User: The target is an MPN domain-containing protein.

Target sequence: MINEYKLVIPKSIKEQLFEHALSINPIESCGYLGGKDGEVTVFYPMTNVDNSPEHFSFDPKEQFATVKSARNEGLSLIGVYHSHPETPARLSDEDLKLFNDPDPVYIIVSLKNEKPDMAGFKIFKEDENTIEVHKVNLIERGD

Starting minibinder: MEWRQLRIPEDSDDEIVQRILSRAIKLADSDGLSYERRRDPDHGYYWDIFVDMDELIDEFENE

Computed backbone of the complex, before any changes:
């Protein structure tokens, strides 16, 4: 079955996500991905203010600055990234509880195995009892 | 972008974060959007707010 959702991620940005996740492991890393027309062009690394291996929160000042930066560059914040130090690249029950914004692709980088991997998801919550999760086809582009 | 989710700790000692929190709650309430106070056993109370970030930035900078 063909995946309806796609997101193009340059190889260099994928490498930046892995490097970022590894640099603060075992603390969850997080950030925004900027781009347009289904293609990521900028990685905005963010501070996990929870300082936790199991969950993250953005610094509100960094969110503010990042939204302004994306607007000034004509980009949208099309992805939200975080890492799972010890669990697979899958949405946990906690992730599903916390992720209420339907616009971004949620990208999870897992460091569970020796080689990092990643997966992307779209989440739609019509109400508290109706949650749709769609796996996104992450297309790596050489740069 | 239309709406963004913000999660903001209630007890932050950063004055800028507190101003963002106050404005975000006011705008979310005015726009009929979700803003809920939650408790994280490890980190205390925080606010989970849906707000129009463009509107928030514009209001914040027009003070």
């Amino acid at each position: 079955m063909i995946n309806e959702y796609k997101l193009v991620i340059p190889k260099s940005i994928k490498e930046q996500l892995f490097e970022h996740a590894l640099s603060i492991n075992p603390i969850e890393s997080c950030g925004y991905l900027g781009g347009k027309d289904g293609e990521v062009t900028v990685f905005y690394p963010m501070t996990n203010v929870d300082n936790s291996p199991e969950h993250f929160s953005f610094d509100p000042k960094e969110q503010f600055a990042t939204v302004k930066s994306a607007r000034n560059e004509g980009l949208s914040l099309i992805g939200v990234y975080h890492s799972h130090p010890e669990t697979p690249a899958r949405l946990s029950d906690e992730d599903l509880k916390l992720f209420n914004d339907p616009d971004p692709v949620y990208i999870i980088v897992s460091l569970k195995n020796e080689k990092p991997d990643m997966a992307g998801f779209k989440i739609f919550k019509e109400d508290e009892n109706t949650i749709e999760v769609h796996k996104v086809n992450l297309i790596e582009r050489g740069d | 972008m239309e709406w963004r989710q913000l999660r903001i700790p209630e007890d932050s000692d950063d004055e800028i974060v507190q101003r963002i929190l106050s404005r975000a709650i006011k705008l979310a309430d005015s726009d009929g959007l979700s803003y809920e106070r939650r408790r994280d056993p490890d980190h205390g109370y925080y606010w989970d707010i849906f707000v129009d970030m463009d509107e928030l930035i514009d209001e914040f900078e027009n003070e």

All structures and binding outcomes here are computed predictions, not measurements.

The first mutant is Gln5→Asp, in the binder's first strand. The glutamine has a backbone hydrogen bond to target Gln63, rests against target Asn100, and bonds to the target backbone at Leu98 and Asn100. What happens?

Expert: The modelled interface improves, and this mutant becomes the reference, the design that edits build on and are compared with. On the target, the aspartate keeps Gln63, trades the Leu98 backbone bond for one at Asp101, bonds further to Asn100 and touches Phe99. A short carboxylate probably suits this loop's hydrogen-bond donors.

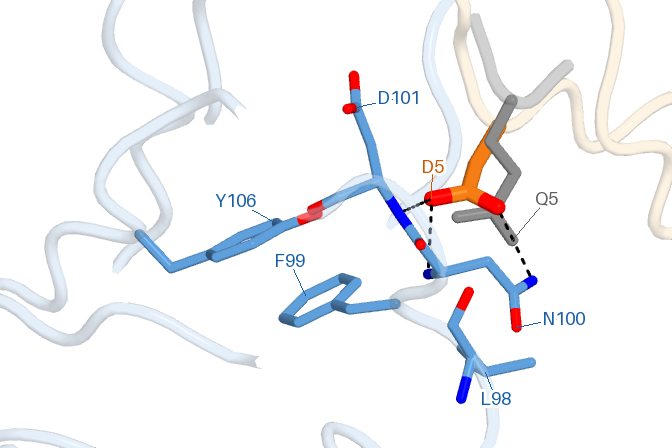
Gln5→Asp, with the old side chain gray, the new one orange, and target Leu98, Phe99, Asn100, Asp101 and Tyr106 blue. Dashes in these pictures mark polar contacts in a single prediction; the discussion ignores those that don't recur across predictions.

User: Next door, binder Arg4 touches target Leu77, bonds to its backbone and forms a salt bridge with target Asp101. What does Arg4→Lys do?

Expert: Predicted affinity is higher, so the edit is kept. Lysine retains the packing and salt bridge without the backbone bond. Binder Leu6 now meets target Pro60, and binder Asp40 no longer sits near the like-charged target Asp50. The slimmer cation may let the binder settle more comfortably.

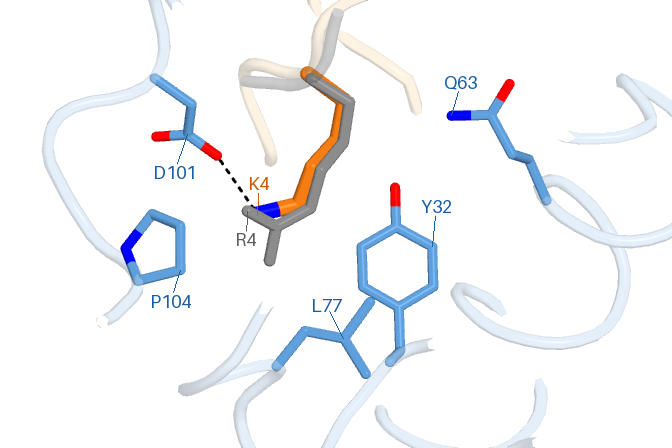
Arg4→Lys among target Tyr32, Gln63, Leu77, Asp101 and Pro104.

User: And Ile20→Val, in the binder's first helix, where isoleucine lies against target Pro60, Lys61 and Phe64?

Expert: Predicted affinity is about level, and the reference stays. Valine makes no lasting target contact, but binder Glu2 picks up target Val67 and a salt bridge to target Arg71, which may compensate.

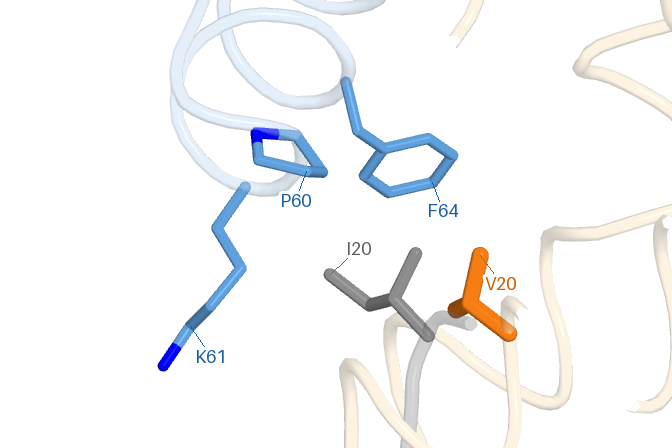
Ile20→Val beside target Pro60, Lys61 and Phe64.

User: In the binder's third strand, Phe50 leans on target Asn100 and Asp101. How does Phe50→Leu fare?

Expert: It is expected to be a weaker binder and is dropped. Leucine reaches the same residues, but binder Leu6 and Val17 lose target Pro60. Perhaps the larger ring helps hold the binder in position.

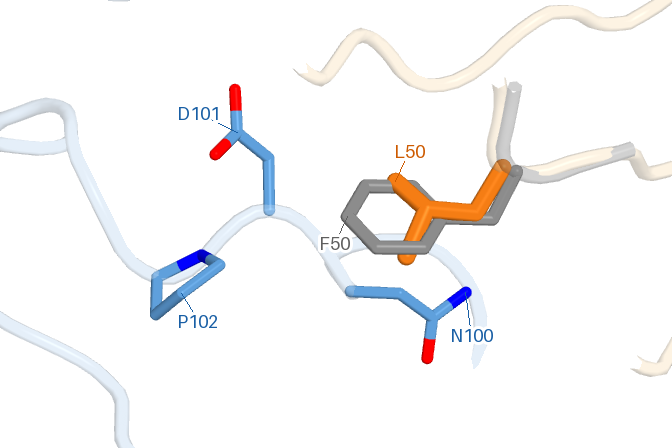
Phe50→Leu with target Asn100, Asp101 and Pro102.

User: What about Arg7→Met/His43→Ile? In the reference, the arginine touches target Ser57, while the histidine touches target Asp50 and bonds to its backbone.

Expert: The modelled interface deteriorates, so neither edit stays. Methionine contacts target Ser57 and Leu98, and isoleucine remains against target Asp50 without the hydrogen bond. This patch may prefer polar partners, though the edits cannot be judged separately.

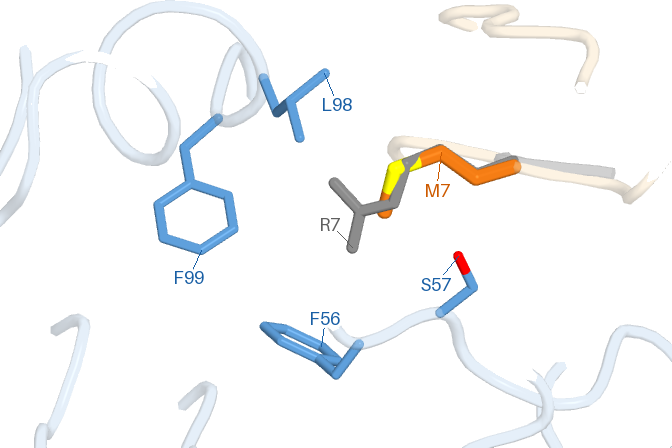
Arg7→Met near target Phe56, Ser57, Leu98 and Phe99.

User: Binder Asp5 bonds to target Gln63, Asn100 and Asp101. What follows from Asp5→Gln?

Expert: Predicted affinity is much lower, and aspartate stays. Glutamine regains the backbone of target Leu98 but gives up that of target Asp101, along with the added bond to target Asn100. This supports the idea that the loop prefers a short acceptor.

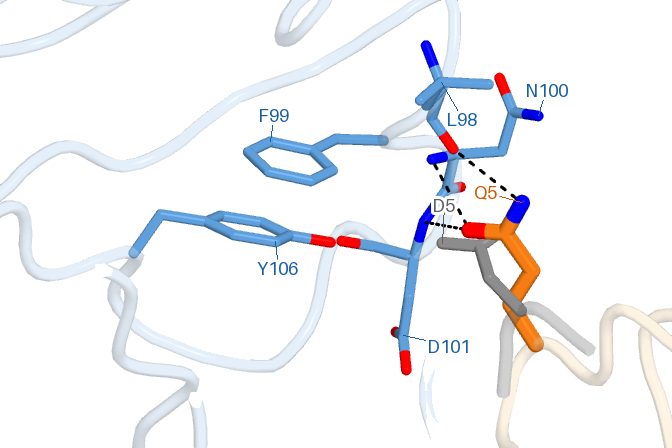
Asp5→Gln with target Leu98, Phe99, Asn100 and Asp101.

User: What does His43→Arg do on its own? This third-strand histidine sits against target Asp50, bonded to its backbone.

Expert: This mutant is expected to be a stronger binder and becomes the reference. Arginine forms salt bridges with target Asp50 and Glu94 and hydrogen bonds with target His55 and Ser57. A long, positive side chain seems to complement this acidic, polar patch better than histidine or isoleucine.

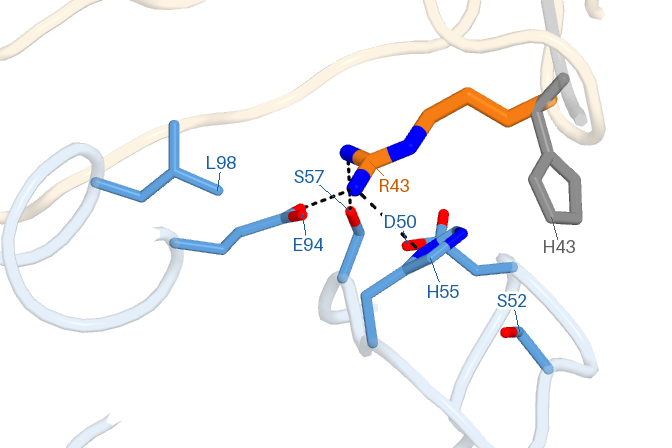
His43→Arg among target Asp50, His55, Ser57 and Glu94.

User: Nearby, Pro41 lies in a binder loop with no consistent target contact. And Pro41→Lys?

Expert: The modelled interface is essentially unchanged, so proline remains. Lysine finds no steady partner either, probably being too far from the target.

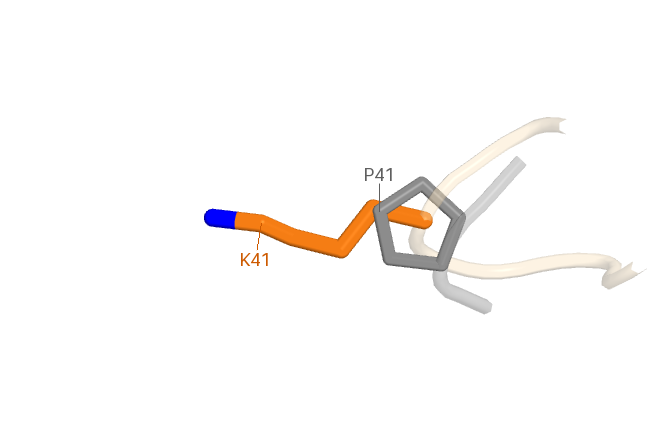
Pro41→Lys, with no target residue near enough to draw.

User: How about Ile20→Met, where isoleucine contacts target Pro60, Lys61 and Phe64?

Expert: Predicted affinity is lower, and the reference holds. Methionine touches the same residues, while binder Val17 loses target Pro60 and binder Asp5 gains a bond to the backbone of target Asp101. These contacts do not clearly explain the decline.

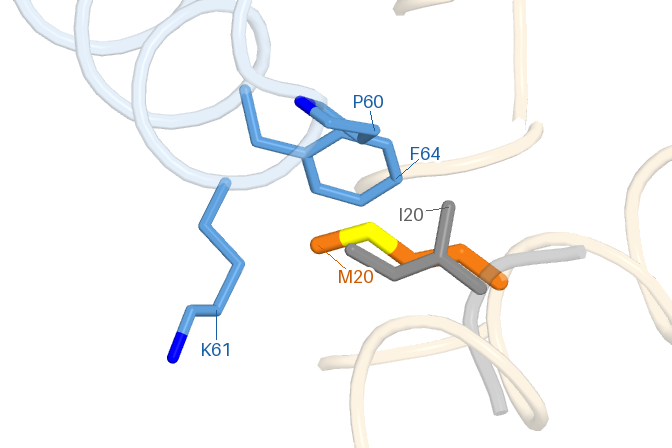
Ile20→Met facing target Pro60, Lys61 and Phe64.

User: Now Glu2→Asn/Ile16→Phe/Ile20→Met. Binder Glu2 grazes target Val67, binder Ile16 touches target Lys61, and binder Ile20 meets target Pro60, Lys61 and Phe64. What results?

Expert: The modelled interface improves, and all three edits enter the reference. Phenylalanine spans target Lys61 and Phe64, methionine keeps target Pro60 and Phe64, and asparagine remains peripheral. Since methionine alone is unfavorable, the new aromatic contact is a plausible cause, but no mutant isolates it.

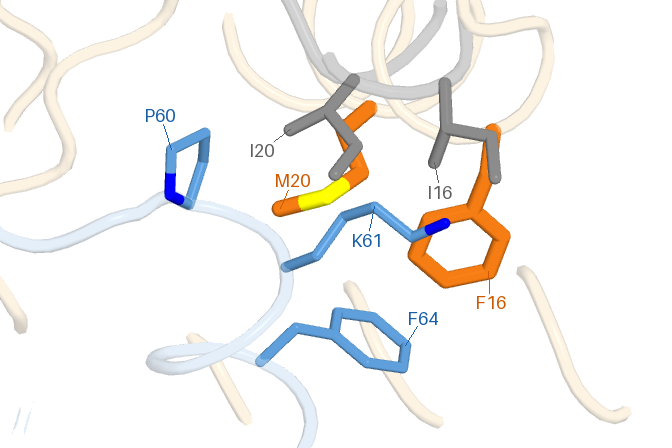
Ile16→Phe/Ile20→Met with target Pro60, Lys61 and Phe64.

User: Binder Trp3, in the first strand, only brushes target Asp101 and Pro102. What does Trp3→Phe change?

Expert: Predicted affinity hardly moves, and the edit is not kept. Phenylalanine just skims target Asp101, suggesting that neither ring adds much to the interface.

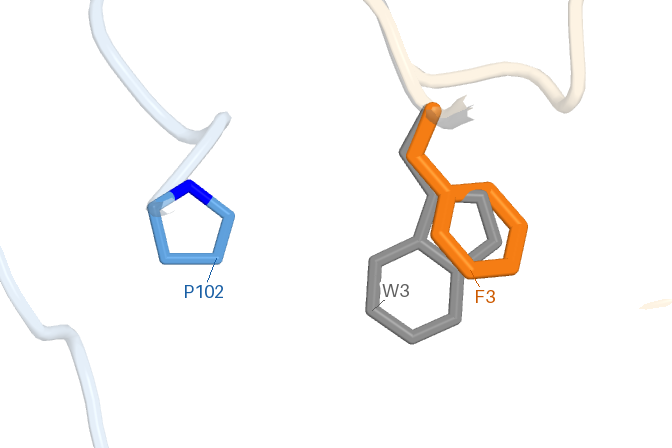
Trp3→Phe near target Pro102.

User: Consider Lys4→Asp/Asp5→Glu/Met53→Gln. The lysine touches target Leu77 and pairs with target Asp101, the aspartate bonds to target Gln63, Asn100 and Asp101, and the second-helix methionine covers target Phe64 and Val67.

Expert: The modelled interface deteriorates sharply, and the mutant is discarded. Binder Asp4 puts negative charge beside target Asp101, binder Glu5 keeps only the backbone bond to target Gln63, and binder Gln53 loses target Phe64. Repulsion, an overlong acid and lost hydrophobic packing could each contribute.

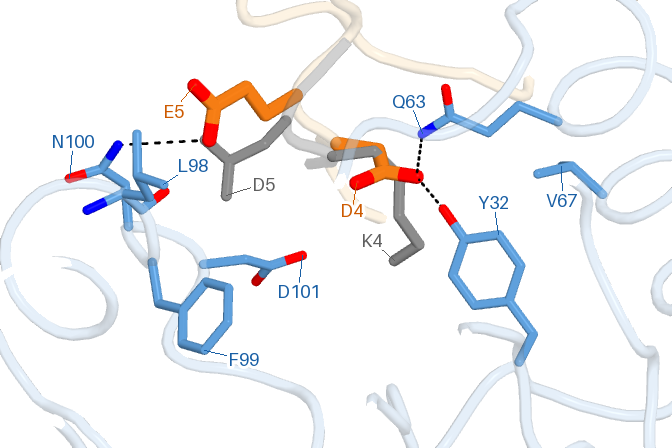
Lys4→Asp/Asp5→Glu with target residues including Gln63, Asn100 and Asp101.

User: In the binder's first helix, Val17 touches target Lys61, and binder Met20 touches target Pro60 and Phe64. What about Val17→Leu/Met20→Gln?

Expert: Predicted affinity is higher, making this the reference. Leucine reaches both target Pro60 and Lys61, while glutamine keeps target Phe64. Binder Leu6 also gains target Phe64, and binder Met53 gains target Gln63. The longer leucine may take over packing against the proline, although the edits' separate effects are unknown.

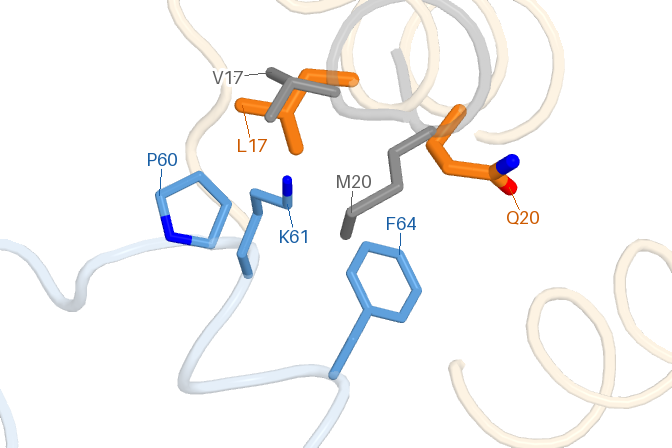
Val17→Leu/Met20→Gln beside target Pro60, Lys61 and Phe64.

User: Binder Asp48, in the third strand, has only a glancing contact with target Leu98. And Asp48→Ile?

Expert: It is expected to be a much weaker binder, so aspartate stays. Isoleucine is just as marginal, so local contacts do not explain this. Elsewhere, binder Leu6, Phe60 and Glu61 lose their packing with target Pro60, Phe64 and Lys68, respectively. The aspartate may support the binder's shape or placement.

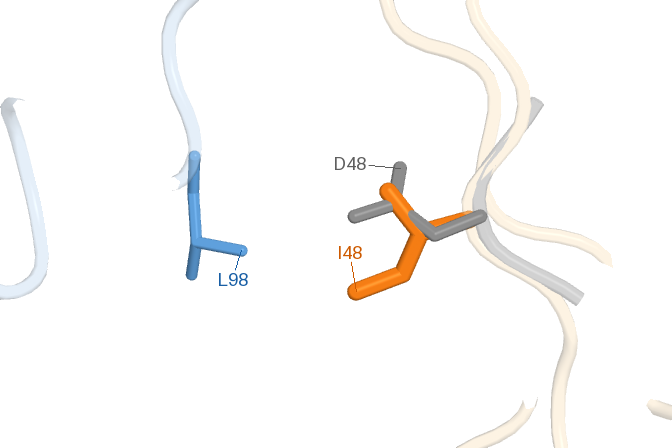
Asp48→Ile next to target Leu98.

User: What does Trp3→Phe do in the present reference, where the tryptophan just grazes target Asp101?

Expert: Again the modelled interface is about as good, and tryptophan is retained. Phenylalanine makes the same faint contact.

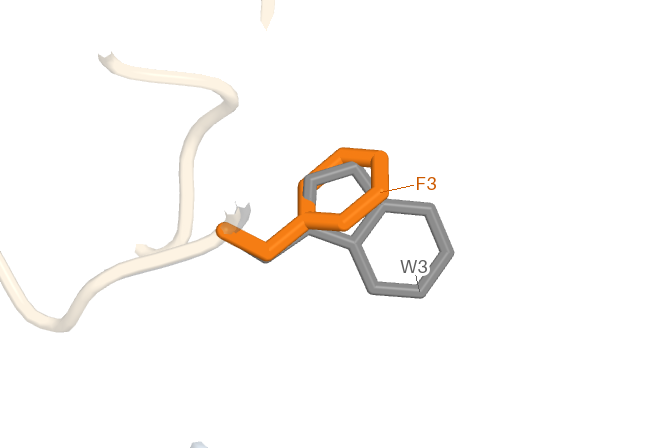
Trp3→Phe, with no target residue within drawing range.

User: Next is Lys4→Phe/Asp48→Met/Glu61→Tyr. The lysine contacts target Leu77 and Asp101, the aspartate brushes target Leu98, and the second-helix glutamate forms a salt bridge with target Lys68. How does it fare?

Expert: Predicted affinity is far lower, and the reference stands. Phenylalanine only skims target Tyr32 and Gln63, methionine has no stable contact, and tyrosine touches target Lys68 without pairing charges. Binder Asp5 also loses target Asn100. These polar losses may matter, but replacing binder Asp48, already costly with isoleucine, could account for much of the drop.

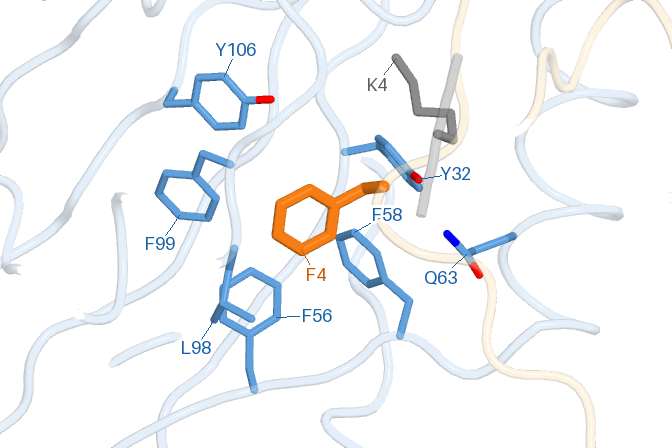
Lys4→Phe, with the old binder overlaid on the new pose, near target residues including Tyr32, Phe58 and Gln63.

User: And Asp5→Gln/Arg38→Lys/Met53→Phe? The aspartate bonds to target Gln63 and Asn100, the second-strand arginine touches target Leu98 close to the like-charged target Lys97, and the methionine meets target Gln63, Phe64 and Val67.

Expert: A much weaker binder is expected, so none is carried forward. Glutamine still bonds to target Gln63 and Asn100 but loses the latter's backbone and packing. Lysine has no regular partner, and phenylalanine keeps methionine's contacts while binder Ile57 loses target Phe64. Asp5→Gln is the likeliest cause, given its earlier effect alone, though the others may contribute.

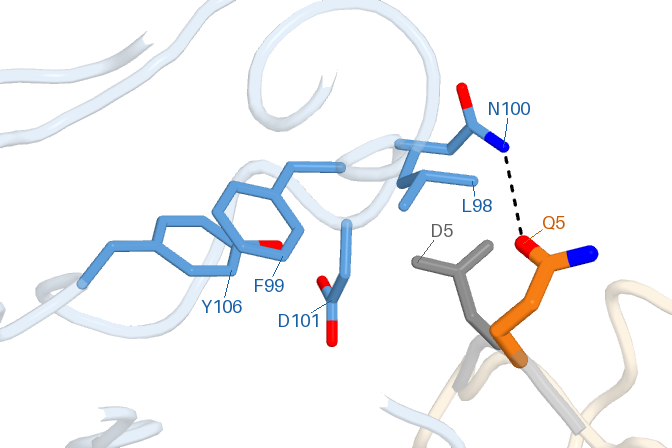
Asp5→Gln alongside target Leu98, Phe99, Asn100 and Asp101.

User: Binder Asn2 sits in a loop, lightly touching target Val67. What about Asn2→His?

Expert: Predicted affinity is similar, and the reference is unchanged. Histidine makes no persistent contact. Binder Lys4 gains target Val67 and loses its salt bridge to target Asp101, so that bridge may be dispensable.

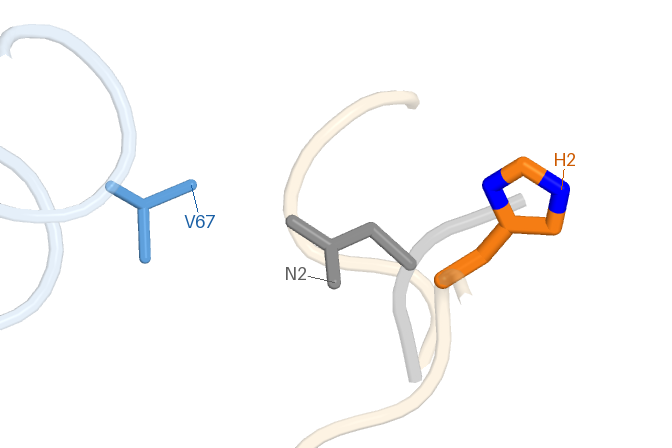
Asn2→His near target Val67.

User: Which design is best overall, and what does this target want from a binder?

Expert: The best is the current reference: MNWKDLRIPEDSDDEFLQRQLSRAIKLADSDGLSYERRRDPDRGYYWDIFVDMDELIDEFENE

Relative to the start, it carries Glu2→Asn/Arg4→Lys/Gln5→Asp/Ile16→Phe/Val17→Leu/Ile20→Gln/His43→Arg. Its predicted affinity is far higher, and its interface is modelled with confidence.

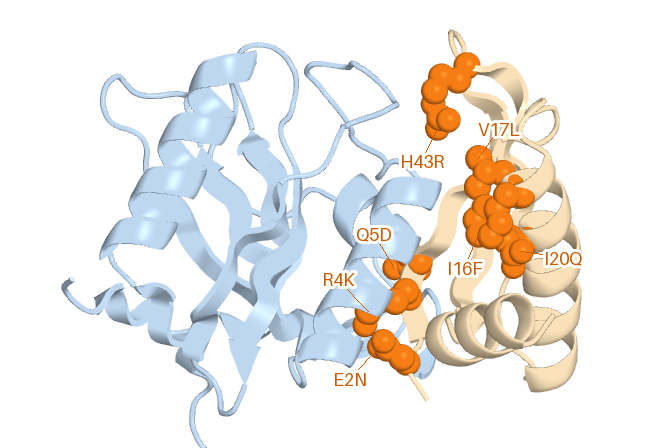
The final complex, with the target pale blue, the binder pale orange and side chains that differ from the start as orange spheres.

The predictions favor a short acid at binder position 5, bonded to the target loop around Asn100, with lysine beside it at position 4. They also favor arginine at binder position 43, facing target Asp50. Each of these preferences is supported by a single edit.

They favor largely hydrophobic cover for the target helix bearing Pro60, Phe64 and Val67, supplied by binder Leu6, Phe16, Leu17, Met53, Leu56, Ile57 and Phe60. Binder position 20 accepts glutamine, at least alongside Leu17. Around this patch, acids meet the target's positive charges: binder Asp14 pairs with target Lys61, binder Asp54 and Asp58 with target Arg71, and binder Glu61 with target Lys68.

On the binder, the predictions argue against glutamine at 5, leucine in place of Phe50, and isoleucine in place of Asp48, even though that aspartate hardly meets the target. Aspartate or phenylalanine at 4, glutamate at 5, hydrophobic residues at 7 and 43, and replacements for Met53 or Glu61 also look unfavorable, but that evidence comes only from combined edits.